# Fitting a nanobody to an AsnC/Lrp ligand-binding domain

An arginine stands out at this site, the only positive charge among its largely hydrophobic strand residues. It belongs to the target, a transcription regulator AsnC/Lrp ligand binding domain-containing protein from an unclassified Methanothrix.

Target sequence: MLLPVGEKYMVIGLTMIKVRPGYERSAYSDLQKRPEVRDVYRLFGEYNFFLVMQAEGKGKFNQILKEIKDEELVIKTGPVMLTKDNDFANVAAAKTEHAVAIG

Starting nanobody (VHH): QVQLQESGGGLVQAGGSLRLSCAASGSISGWDAMGWYRQAPGKQRELVAAITSGDGTYYANSVKGRFTISRDNAANTVYLQMNSLKPEDTAVYYCNVLGFGPNRDAQEYWGQGTQVTVSS

Modelled complex:
Amino acid sequence: MLLPVGEKYMVIGLTMIKVRPGYERSAYSDLQKRPEVRDVYRLFGEYNFFLVMQAEGKGKFNQILKEIKDEELVIKTGPVMLTKDNDFANVAAAKTEHAVAIG
Amino acid sequence: QVQLQESGGGLVQAGGSLRLSCAASGSISGWDAMGWYRQAPGKQRELVAAITSGDGTYYANSVKGRFTISRDNAANTVYLQMNSLKPEDTAVYYCNVLGFGPNRDAQEYWGQGTQVTVSS
Repeated sequence: MLLPVGEKYMVIGLTMIKVRPGYERSAYSDLQKRPEVRDVYRLFGEYNFFLVMQAEGKGKFNQILKEIKDEELVIKTGPVMLTKDNDFANVAAAKTEHAVAIG
Repeated sequence: QVQLQESGGGLVQAGGSLRLSCAASGSISGWDAMGWYRQAPGKQRELVAAITSGDGTYYANSVKGRFTISRDNAANTVYLQMNSLKPEDTAVYYCNVLGFGPNRDAQEYWGQGTQVTVSS
């Protein structure tokens, strides 16, 4: 394992969201204010935003994802893609120098 | 400063295949994600596939099962294998970064892209 034996480590994950039409500008601003949302990248097509998120540990990461998914103006979310030793949104666990893809 | 160069487009009949390449001037291993986008005339540029530094992948529903994104860190190159092409896939294809990387401003610069034309 490349991660320490402890419960805290940085988890970096990527996902996409679609928001209600007309709310893209306010959603962009609000997402950028979240400390766990490191970057928000604008998209067109199926989704409106690509999010780069990070948090201490899988638990905190999943909590923030749930908060975003449950926002009234968010109408759907895409799959979560992990970038480091974690592949936890849809899979129990993975260990690599680089995270394994998740569907 | 990172520069990305697209290549591999062309004219192909429906059902055919093409492989696009995105060559980077610097290492791609330090970036969170890289994506392939496409833009048809009169439409906005859309993300069709992405690959993370940990080899996680994303595909738009319209291309899932037909397109495969991959990367070669030694060659500093990201690829898009496009199979079972349809006329609806006709567009200029671009690559760019998503998220953290050596030059965060690269997202604001787009190359010329590479034209993919799928005839029926």

Every structure and every effect on binding described here comes from computation rather than measurement. Each mutant is built on the best design so far, the current lead, and compared with it. Swapped residues belong to the binder, and the partners they touch belong to the target. Numbering runs sequentially along each chain, without an antibody scheme.

## 1. Positions 99 and 107

What happens on swapping Gly99 to Ser and Gln107 to Glu in CDR3? The starting design has no reliable pose, so neither residue has known partners.

The mutant is predicted to bind worse and is dropped. It cannot be placed reliably either, so no contact explains the loss.

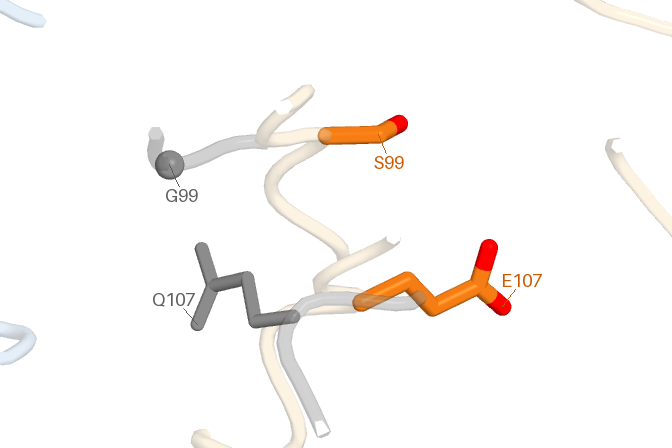
Gly99 to Ser and Gln107 to Glu, with old side chains gray and new ones orange; target residues, blue in close-ups, are too distant to appear here. Each close-up shows one of several predicted models, with close polar atoms joined by dashes; the discussion ignores those that don't recur across predictions.

## 2. Positions 53, 56 and 58

How does CDR2 take Ser53 to Asn, Gly56 to His and Tyr58 to Gln? Their original contacts are likewise unknown.

The result is a predicted loss, and the start remains the current lead. The mutant's placement is too uncertain to suggest a cause.

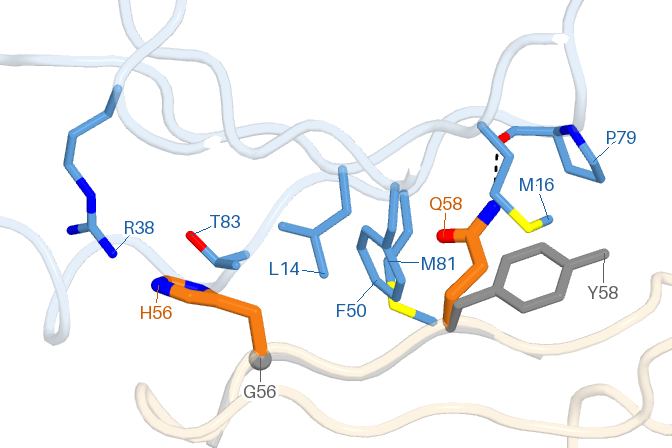
Tyr58 to Gln and Gly56 to His, with target residues including Met16, Pro79 and Met81.

## 3. Positions 50, 56 and 58

What about Ala50 to Val, Gly56 to Ala and Tyr58 to Ser, again in CDR2 and without known partners?

This mutant is also predicted to bind worse and is set aside, with no dependable structure to say why.

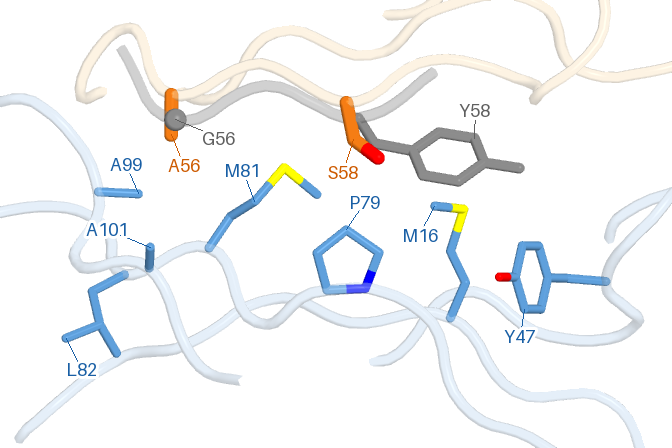
Tyr58 to Ser and Gly56 to Ala, near the target's Met16, Tyr47 and Met81.

## 4. Positions 52, 58 and 104

What follows from Thr52 to Ala and Tyr58 to Met in CDR2, with Arg104 to Ile in CDR3? None has an established contact.

A predicted loss follows, and the start is retained. These less polar side chains yield no trustworthy pose to interpret.

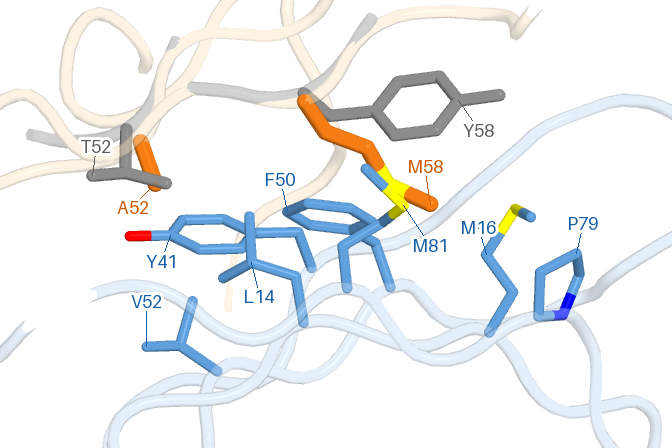
Tyr58 to Met and Thr52 to Ala, with the target's Leu14, Met16, Phe50 and Met81.

## 5. Positions 56, 57, 102 and 108

How do Gly56 to Asp and Thr57 to Phe in CDR2 fare alongside Pro102 to Arg and Glu108 to Gln in CDR3? The old contacts are again unknown.

They bring a predicted gain, and the mutant becomes the current lead. A credible pose emerges, with Asp56 resting against the target's Met81 and hydrogen bonding to the Leu82 backbone. Gln108 bonds to the backbone of target Arg42, Phe57 only grazes Met81, and Arg102 has no steady partner. The backbone bonds may anchor both loops, though no swap is isolated.

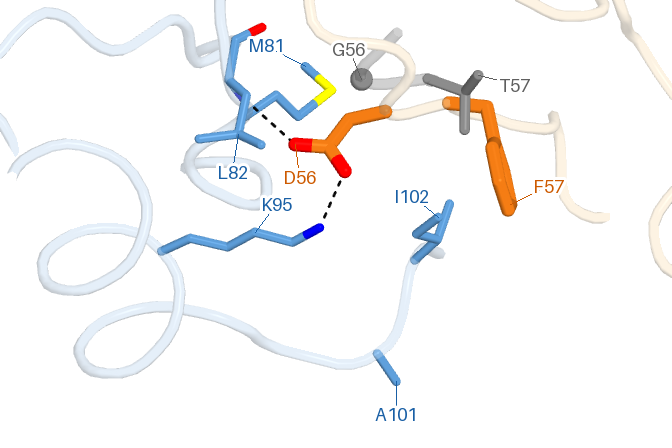
Gly56 to Asp and Thr57 to Phe, beside the target's Met81 and Leu82.

## 6. Positions 32 and 98

What comes of Asp32 to Asn in CDR1 and Leu98 to Ala in CDR3? Asp32 forms a salt bridge with target Arg38, hydrogen bonds to Tyr41 and touches Val52, but lies near the like-charged Asp39. Leu98 leans on target Tyr41 and Phe50.

The predicted loss is large, and both swaps are discarded. The pose becomes uncertain, perhaps because Asn cannot form the salt bridge and Ala is too short to cover the aromatic rings.

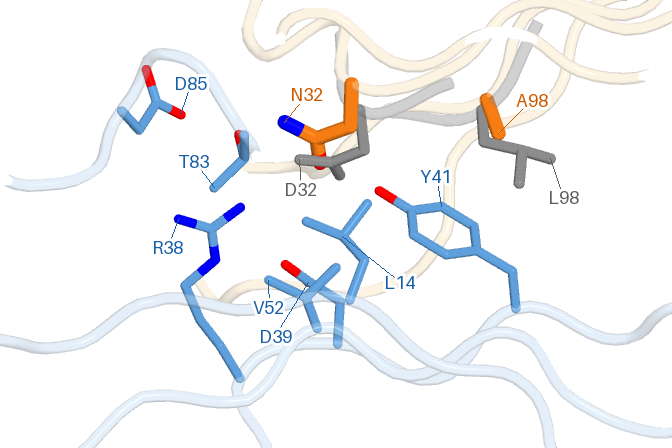
Asp32 to Asn and Leu98 to Ala, with the target's Arg38, Asp39 and Tyr41.

## 7. Positions 32, 33 and 104

How does the binder respond to Asp32 to Glu, Ala33 to Arg and Arg104 to Lys? Asp32 pairs with target Arg38, its CDR1 neighbour Ala33 brushes Phe50, and Arg104 skims Arg38 and Asp39.

It is predicted to bind far worse, so the current lead stands. No clear pose survives. The swaps at 32 and 104 preserve charge, which makes crowding by Arg33 a plausible but unproven cause.

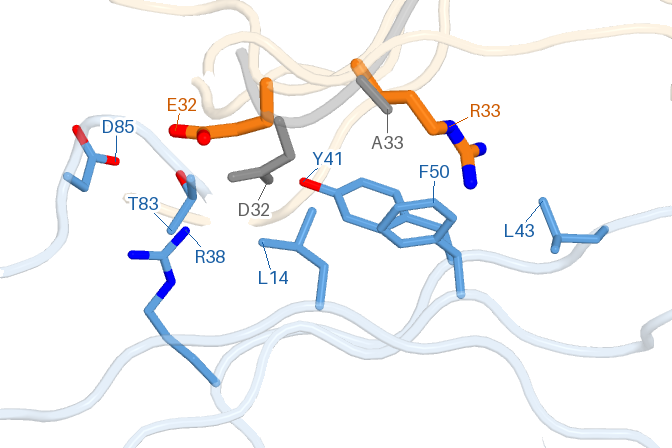
Asp32 to Glu and Ala33 to Arg, with the target's Leu14, Arg38, Tyr41 and Phe50.

## 8. Positions 58 and 99

What do Tyr58 to Trp and Gly99 to Asn change? Tyr58 sits against target Met16, while the backbone of Gly99 hydrogen bonds to Tyr41.

The pair gives a large predicted loss and is not kept. With no reliable placement, one can only guess that the bigger ring fits poorly or that CDR3 misses glycine's flexibility.

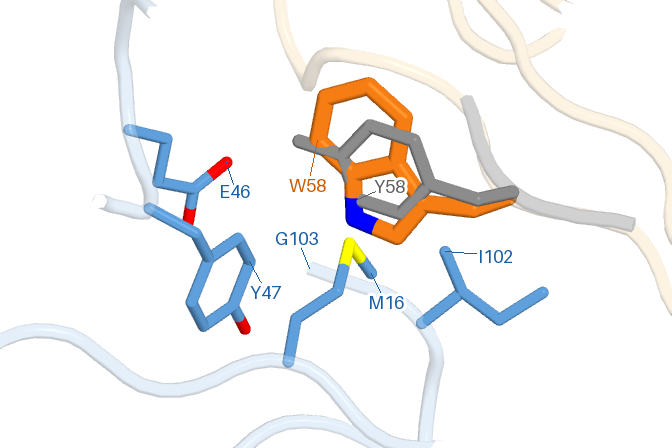
Tyr58 to Trp, with the target's Met16, Glu46 and Tyr47.

## 9. Positions 52 and 108

What is the effect of Thr52 to Leu with the reversal Gln108 to Glu? Thr52 touches target Met81 and bonds to the Leu82 backbone, and Gln108 bonds to the Arg42 backbone.

This mutant is predicted to bind far worse and is dropped. Its pose is unresolved. Both swaps remove side-chain hydrogen bond donors, which may have held the target's backbone.

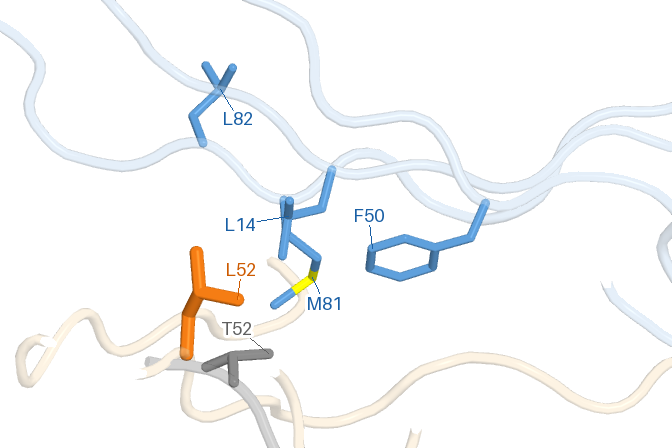
Thr52 to Leu, with the target's Leu14, Phe50, Met81 and Leu82.

## 10. Positions 105 and 106

How does CDR3 take Asp105 to Pro and Ala106 to Ser? Asp105 has no steady partner, and Ala106 rests on the target's Asp39 and Tyr41.

The predicted gain is large, and both swaps enter the current lead. Ser106 hydrogen bonds to target Arg38 and Asp39, while Pro105 makes no lasting contact. The pose shifts: binder Phe100 meets Leu14 and bonds through its backbone to Arg38, and framework Asn61 bonds to Glu46. Binder Asp32 escapes the like charge of Asp39, although Leu98 leaves Phe50 and Gly99 loses its bond to Tyr41. Proline may shape the loop favorably, but its share cannot be separated from serine's.

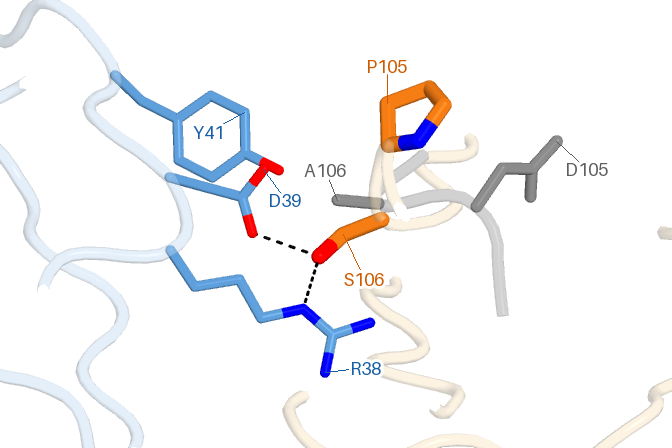
Ala106 to Ser and Asp105 to Pro, with the target's Arg38, Asp39 and Tyr41.

## 11. Positions 54, 56, 58 and 101

What follows from Gly54 to Arg, Asp56 to Trp, Tyr58 to Asn and Gly101 to Gln? Gly54 grazes the target's Leu82, Thr83 and Lys84, and Asp56 holds Met81 and Leu82. Tyr58 nestles among Met16, Tyr47, Pro79 and Met81, and the Gly101 backbone bonds to Arg38.

A large predicted loss rules them out, and the binder has no settled position. Likely causes are added bulk beside the target loop and removal of the aromatic ring at 58.

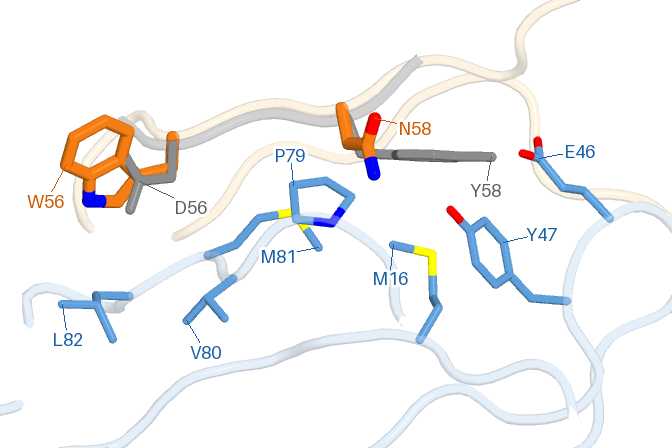
Tyr58 to Asn and Asp56 to Trp, with the target's Met16, Tyr47, Met81 and Leu82.

## 12. Positions 32, 52, 58 and 104

What about Asp32 to Phe, Thr52 to Val, Tyr58 to Ser and Arg104 to Glu? Asp32 now touches target Thr83, Thr52 bonds to the Leu82 backbone, and Tyr58 covers the patch around Met16. Arg104 lies against the like-charged Arg38 and bonds to the Pro35 backbone.

The mutant is predicted to bind far worse and is set aside. In a shifted pose, Phe32 reaches target Ala89 and Val91, Val52 touches Leu14 and Met81, Ser58 retains only Met16, and the Glu104 backbone bonds to Arg38. Binder Trp31 gains packing too, but this apparently cannot replace the tyrosine ring and CDR2's lost bonds to Leu82 and Lys84.

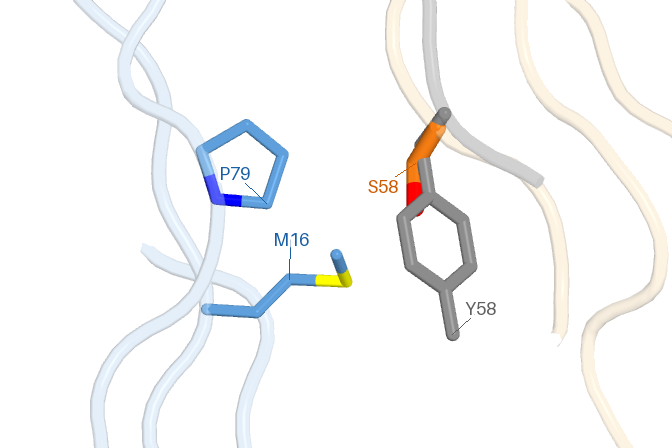
Tyr58 to Ser, with the target's Met16 and Pro79.

## 13. Positions 52, 100 and 101

How do Thr52 to Leu, Phe100 to Ile and Gly101 to Pro fare? Thr52 grips target Met81 and Leu82, Phe100 covers Ile12, Leu14, Val52 and Thr83, and the backbones at 100 and 101 bond to Arg38.

They give a predicted loss, leaving the current lead unchanged. Leu52 meets target Phe50 and Met81, Ile100 keeps the hydrophobic partners, and Pro101 retains the Arg38 bond while adding Phe88. The pose moves, however, and binder positions 52, 53 and 56 lose their bonds to the target backbone, which probably outweighs the new packing.

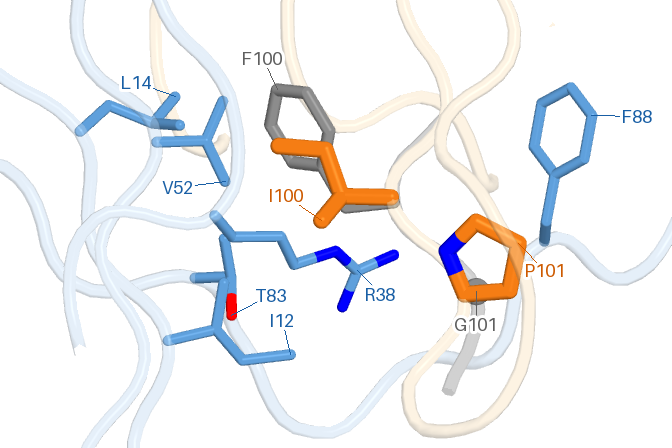
Phe100 to Ile and Gly101 to Pro, with the target's Ile12, Leu14, Arg38, Val52 and Phe88.

## 14. Positions 100, 101 and 106

What comes of Phe100 to Leu, Gly101 to Trp and Ser106 to Ala? Phe100 covers the hydrophobic patch around target Ile12, Gly101 bonds to Arg38, and Ser106 bonds to Arg38 and Asp39.

The mutant is predicted to bind better and becomes the current lead. Trp101 spreads over target Met10, Ile12, Asp85 and Val91 and hydrogen bonds to Thr83. Leu100 keeps Ile12, Val52 and the backbone bond to Arg38, while Ala106 makes only glancing contacts. Binder Gly54 gains a backbone-to-backbone bond with Leu82. The broad indole plausibly repays the lost serine bonds, though it is not tested alone.

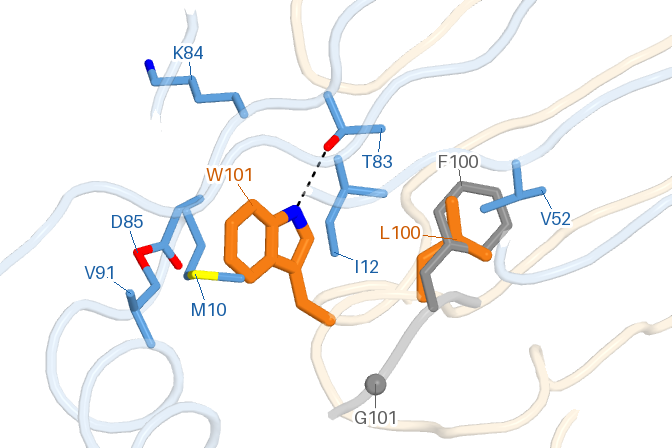
Phe100 to Leu and Gly101 to Trp, with the target's Met10, Ile12, Val52, Thr83 and Val91.

## 15. Positions 53 and 102

What do Ser53 to Ile and Arg102 to Lys change? Ser53 bonds to the backbone of target Lys84, and Arg102 now forms a salt bridge with Asp87.

The predicted loss is large, and neither is kept. Ile53 touches target Thr83 and Lys84 but has no hydroxyl to bond with, and Lys102 merely brushes Gln54. The binder's backbone bond from Gly54 to Leu82 disappears, and those to Arg38 rearrange. Both lost side-chain links may matter, and keeping the positive charge does not preserve the salt bridge here.

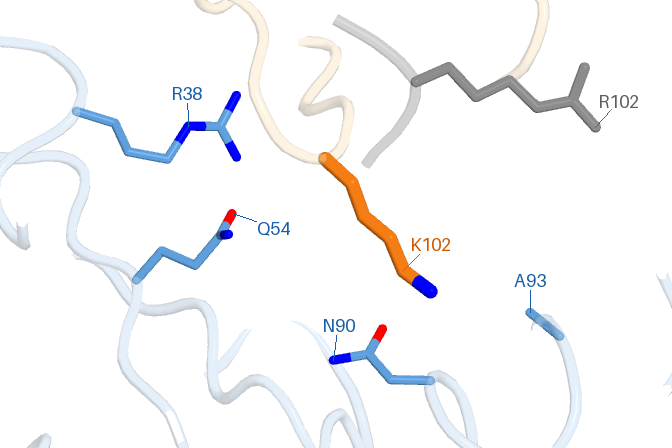
Arg102 to Lys, with the target's Arg38, Gln54, Asn90 and Ala93.

## 16. Positions 54, 56, 100 and 102

How does the binder respond to Gly54 to Ser, Asp56 to Val, Leu100 to Ser and Arg102 to Ile? Gly54 and Asp56 bond to the target's Leu82 backbone, Leu100 covers Ile12 and Val52, and Arg102 pairs with Asp87.

It is predicted to bind far worse, and the current lead stays. No convincing pose remains, perhaps because polar anchors and hydrophobic cover go together.

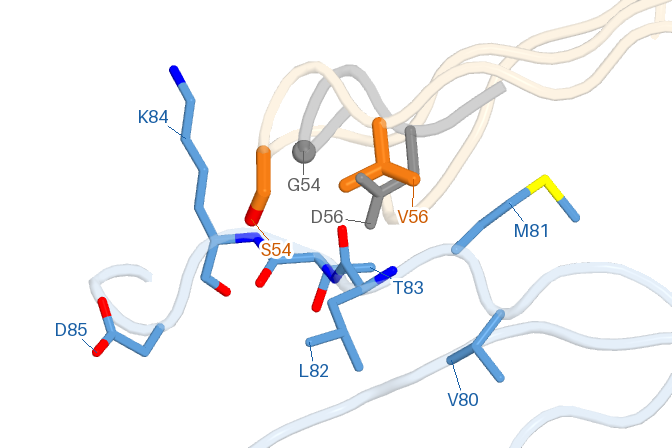
Asp56 to Val and Gly54 to Ser, beside target residues Val80 through Asp85.

## 17. Positions 53, 101 and 103

What is the effect of Ser53 to Gln, Trp101 to Thr and Asn103 to Tyr? Ser53 bonds to target Lys84, Trp101 covers the surface around Met10 and Val91, and the Asn103 backbone bonds to Arg38.

The mutant is discarded after a large predicted loss. Gln53 scarcely reaches Lys84, Thr101 only skims Arg38, and Tyr103 finds no steady partner. Binder Leu98 and Gln108 add packing on Phe50 and Tyr41, respectively, seemingly too little to offset the missing indole and hydrogen bonds.

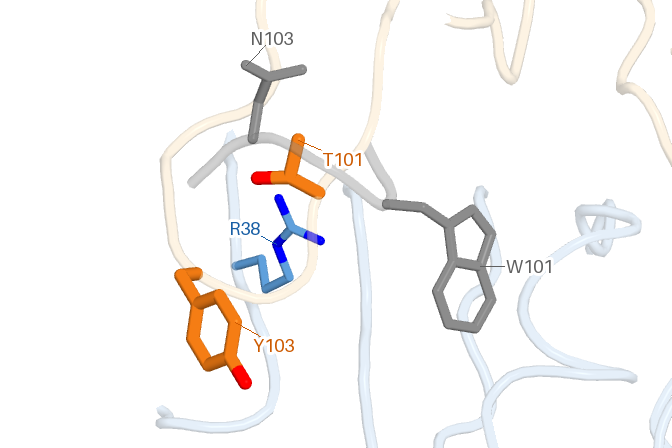
Trp101 to Thr and Asn103 to Tyr, with the target's Arg38.

## 18. Positions 54, 58, 98 and 104

What follows from Gly54 to Phe, Tyr58 to His, Leu98 to Arg and Arg104 to Ile? Gly54 pairs with the target's Leu82 backbone, and Tyr58 bonds to Glu46 while covering the Met16 patch. Leu98 rests on Tyr41, and Arg104 on Arg38.

This mutant is predicted to bind far worse and is dropped. It cannot be placed reliably. Any relief of repulsion at 104 may be outweighed by crowding at 54, a smaller ring at 58 and a charge at 98.

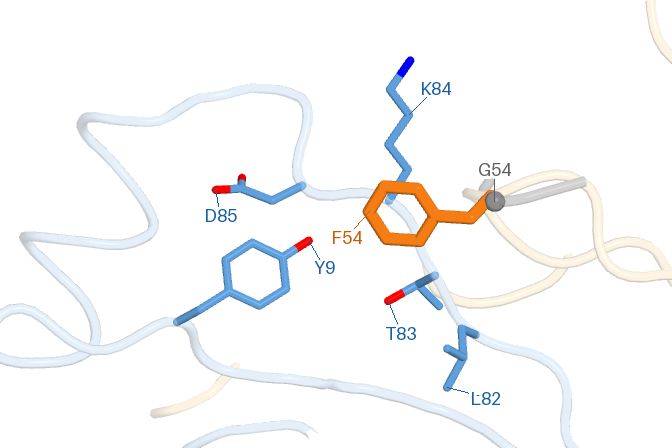
Gly54 to Phe, with the target's Tyr9 and Leu82 through Asp85.

## What this target wants from a binder

Mutant 14 is the best design overall, with a confidently modelled interface, and is predicted to bind far better than the start. It carries Gly56 to Asp, Thr57 to Phe, Phe100 to Leu, Gly101 to Trp, Pro102 to Arg, Asp105 to Pro and Glu108 to Gln.

Final sequence: QVQLQESGGGLVQAGGSLRLSCAASGSISGWDAMGWYRQAPGKQRELVAAITSGDDFYYANSVKGRFTISRDNAANTVYLQMNSLKPEDTAVYYCNVLGLWRNRPAQQYWGQGTQVTVSS

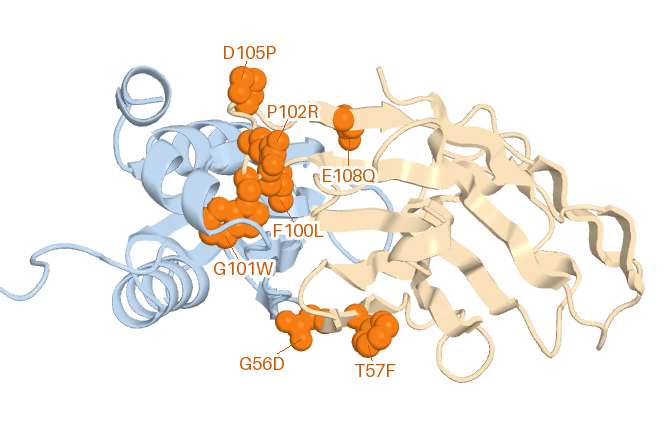
The final complex, with the target pale blue, the binder pale orange and side chains that differ from the start as orange spheres.

Because every mutant combines swaps, preferences at single positions are inferences. In CDR2, the predictions favor small or polar residues that hydrogen bond to the target backbone at Leu82 and Lys84: Thr52, Ser53, Gly54 and Asp56. Beside them, Tyr58 supplies a ring for the target's Met16, Tyr47, Pro79 and Met81, plus a bond to Glu46.

In CDR3, they favor hydrophobic cover, with Leu98 on target Tyr41, Leu100 on Ile12 and Val52, and Trp101 across Met10, Ile12 and Val91. Arg102 reaches target Asp87, the loop's backbone engages Arg38, and Pro105 may help hold that shape.

The predictions disfavor bulk at binder positions 33 and 54, replacement of Asp32 or Tyr58, and trading CDR2's hydrogen-bonding side chains for hydrophobic ones, even where that adds new packing.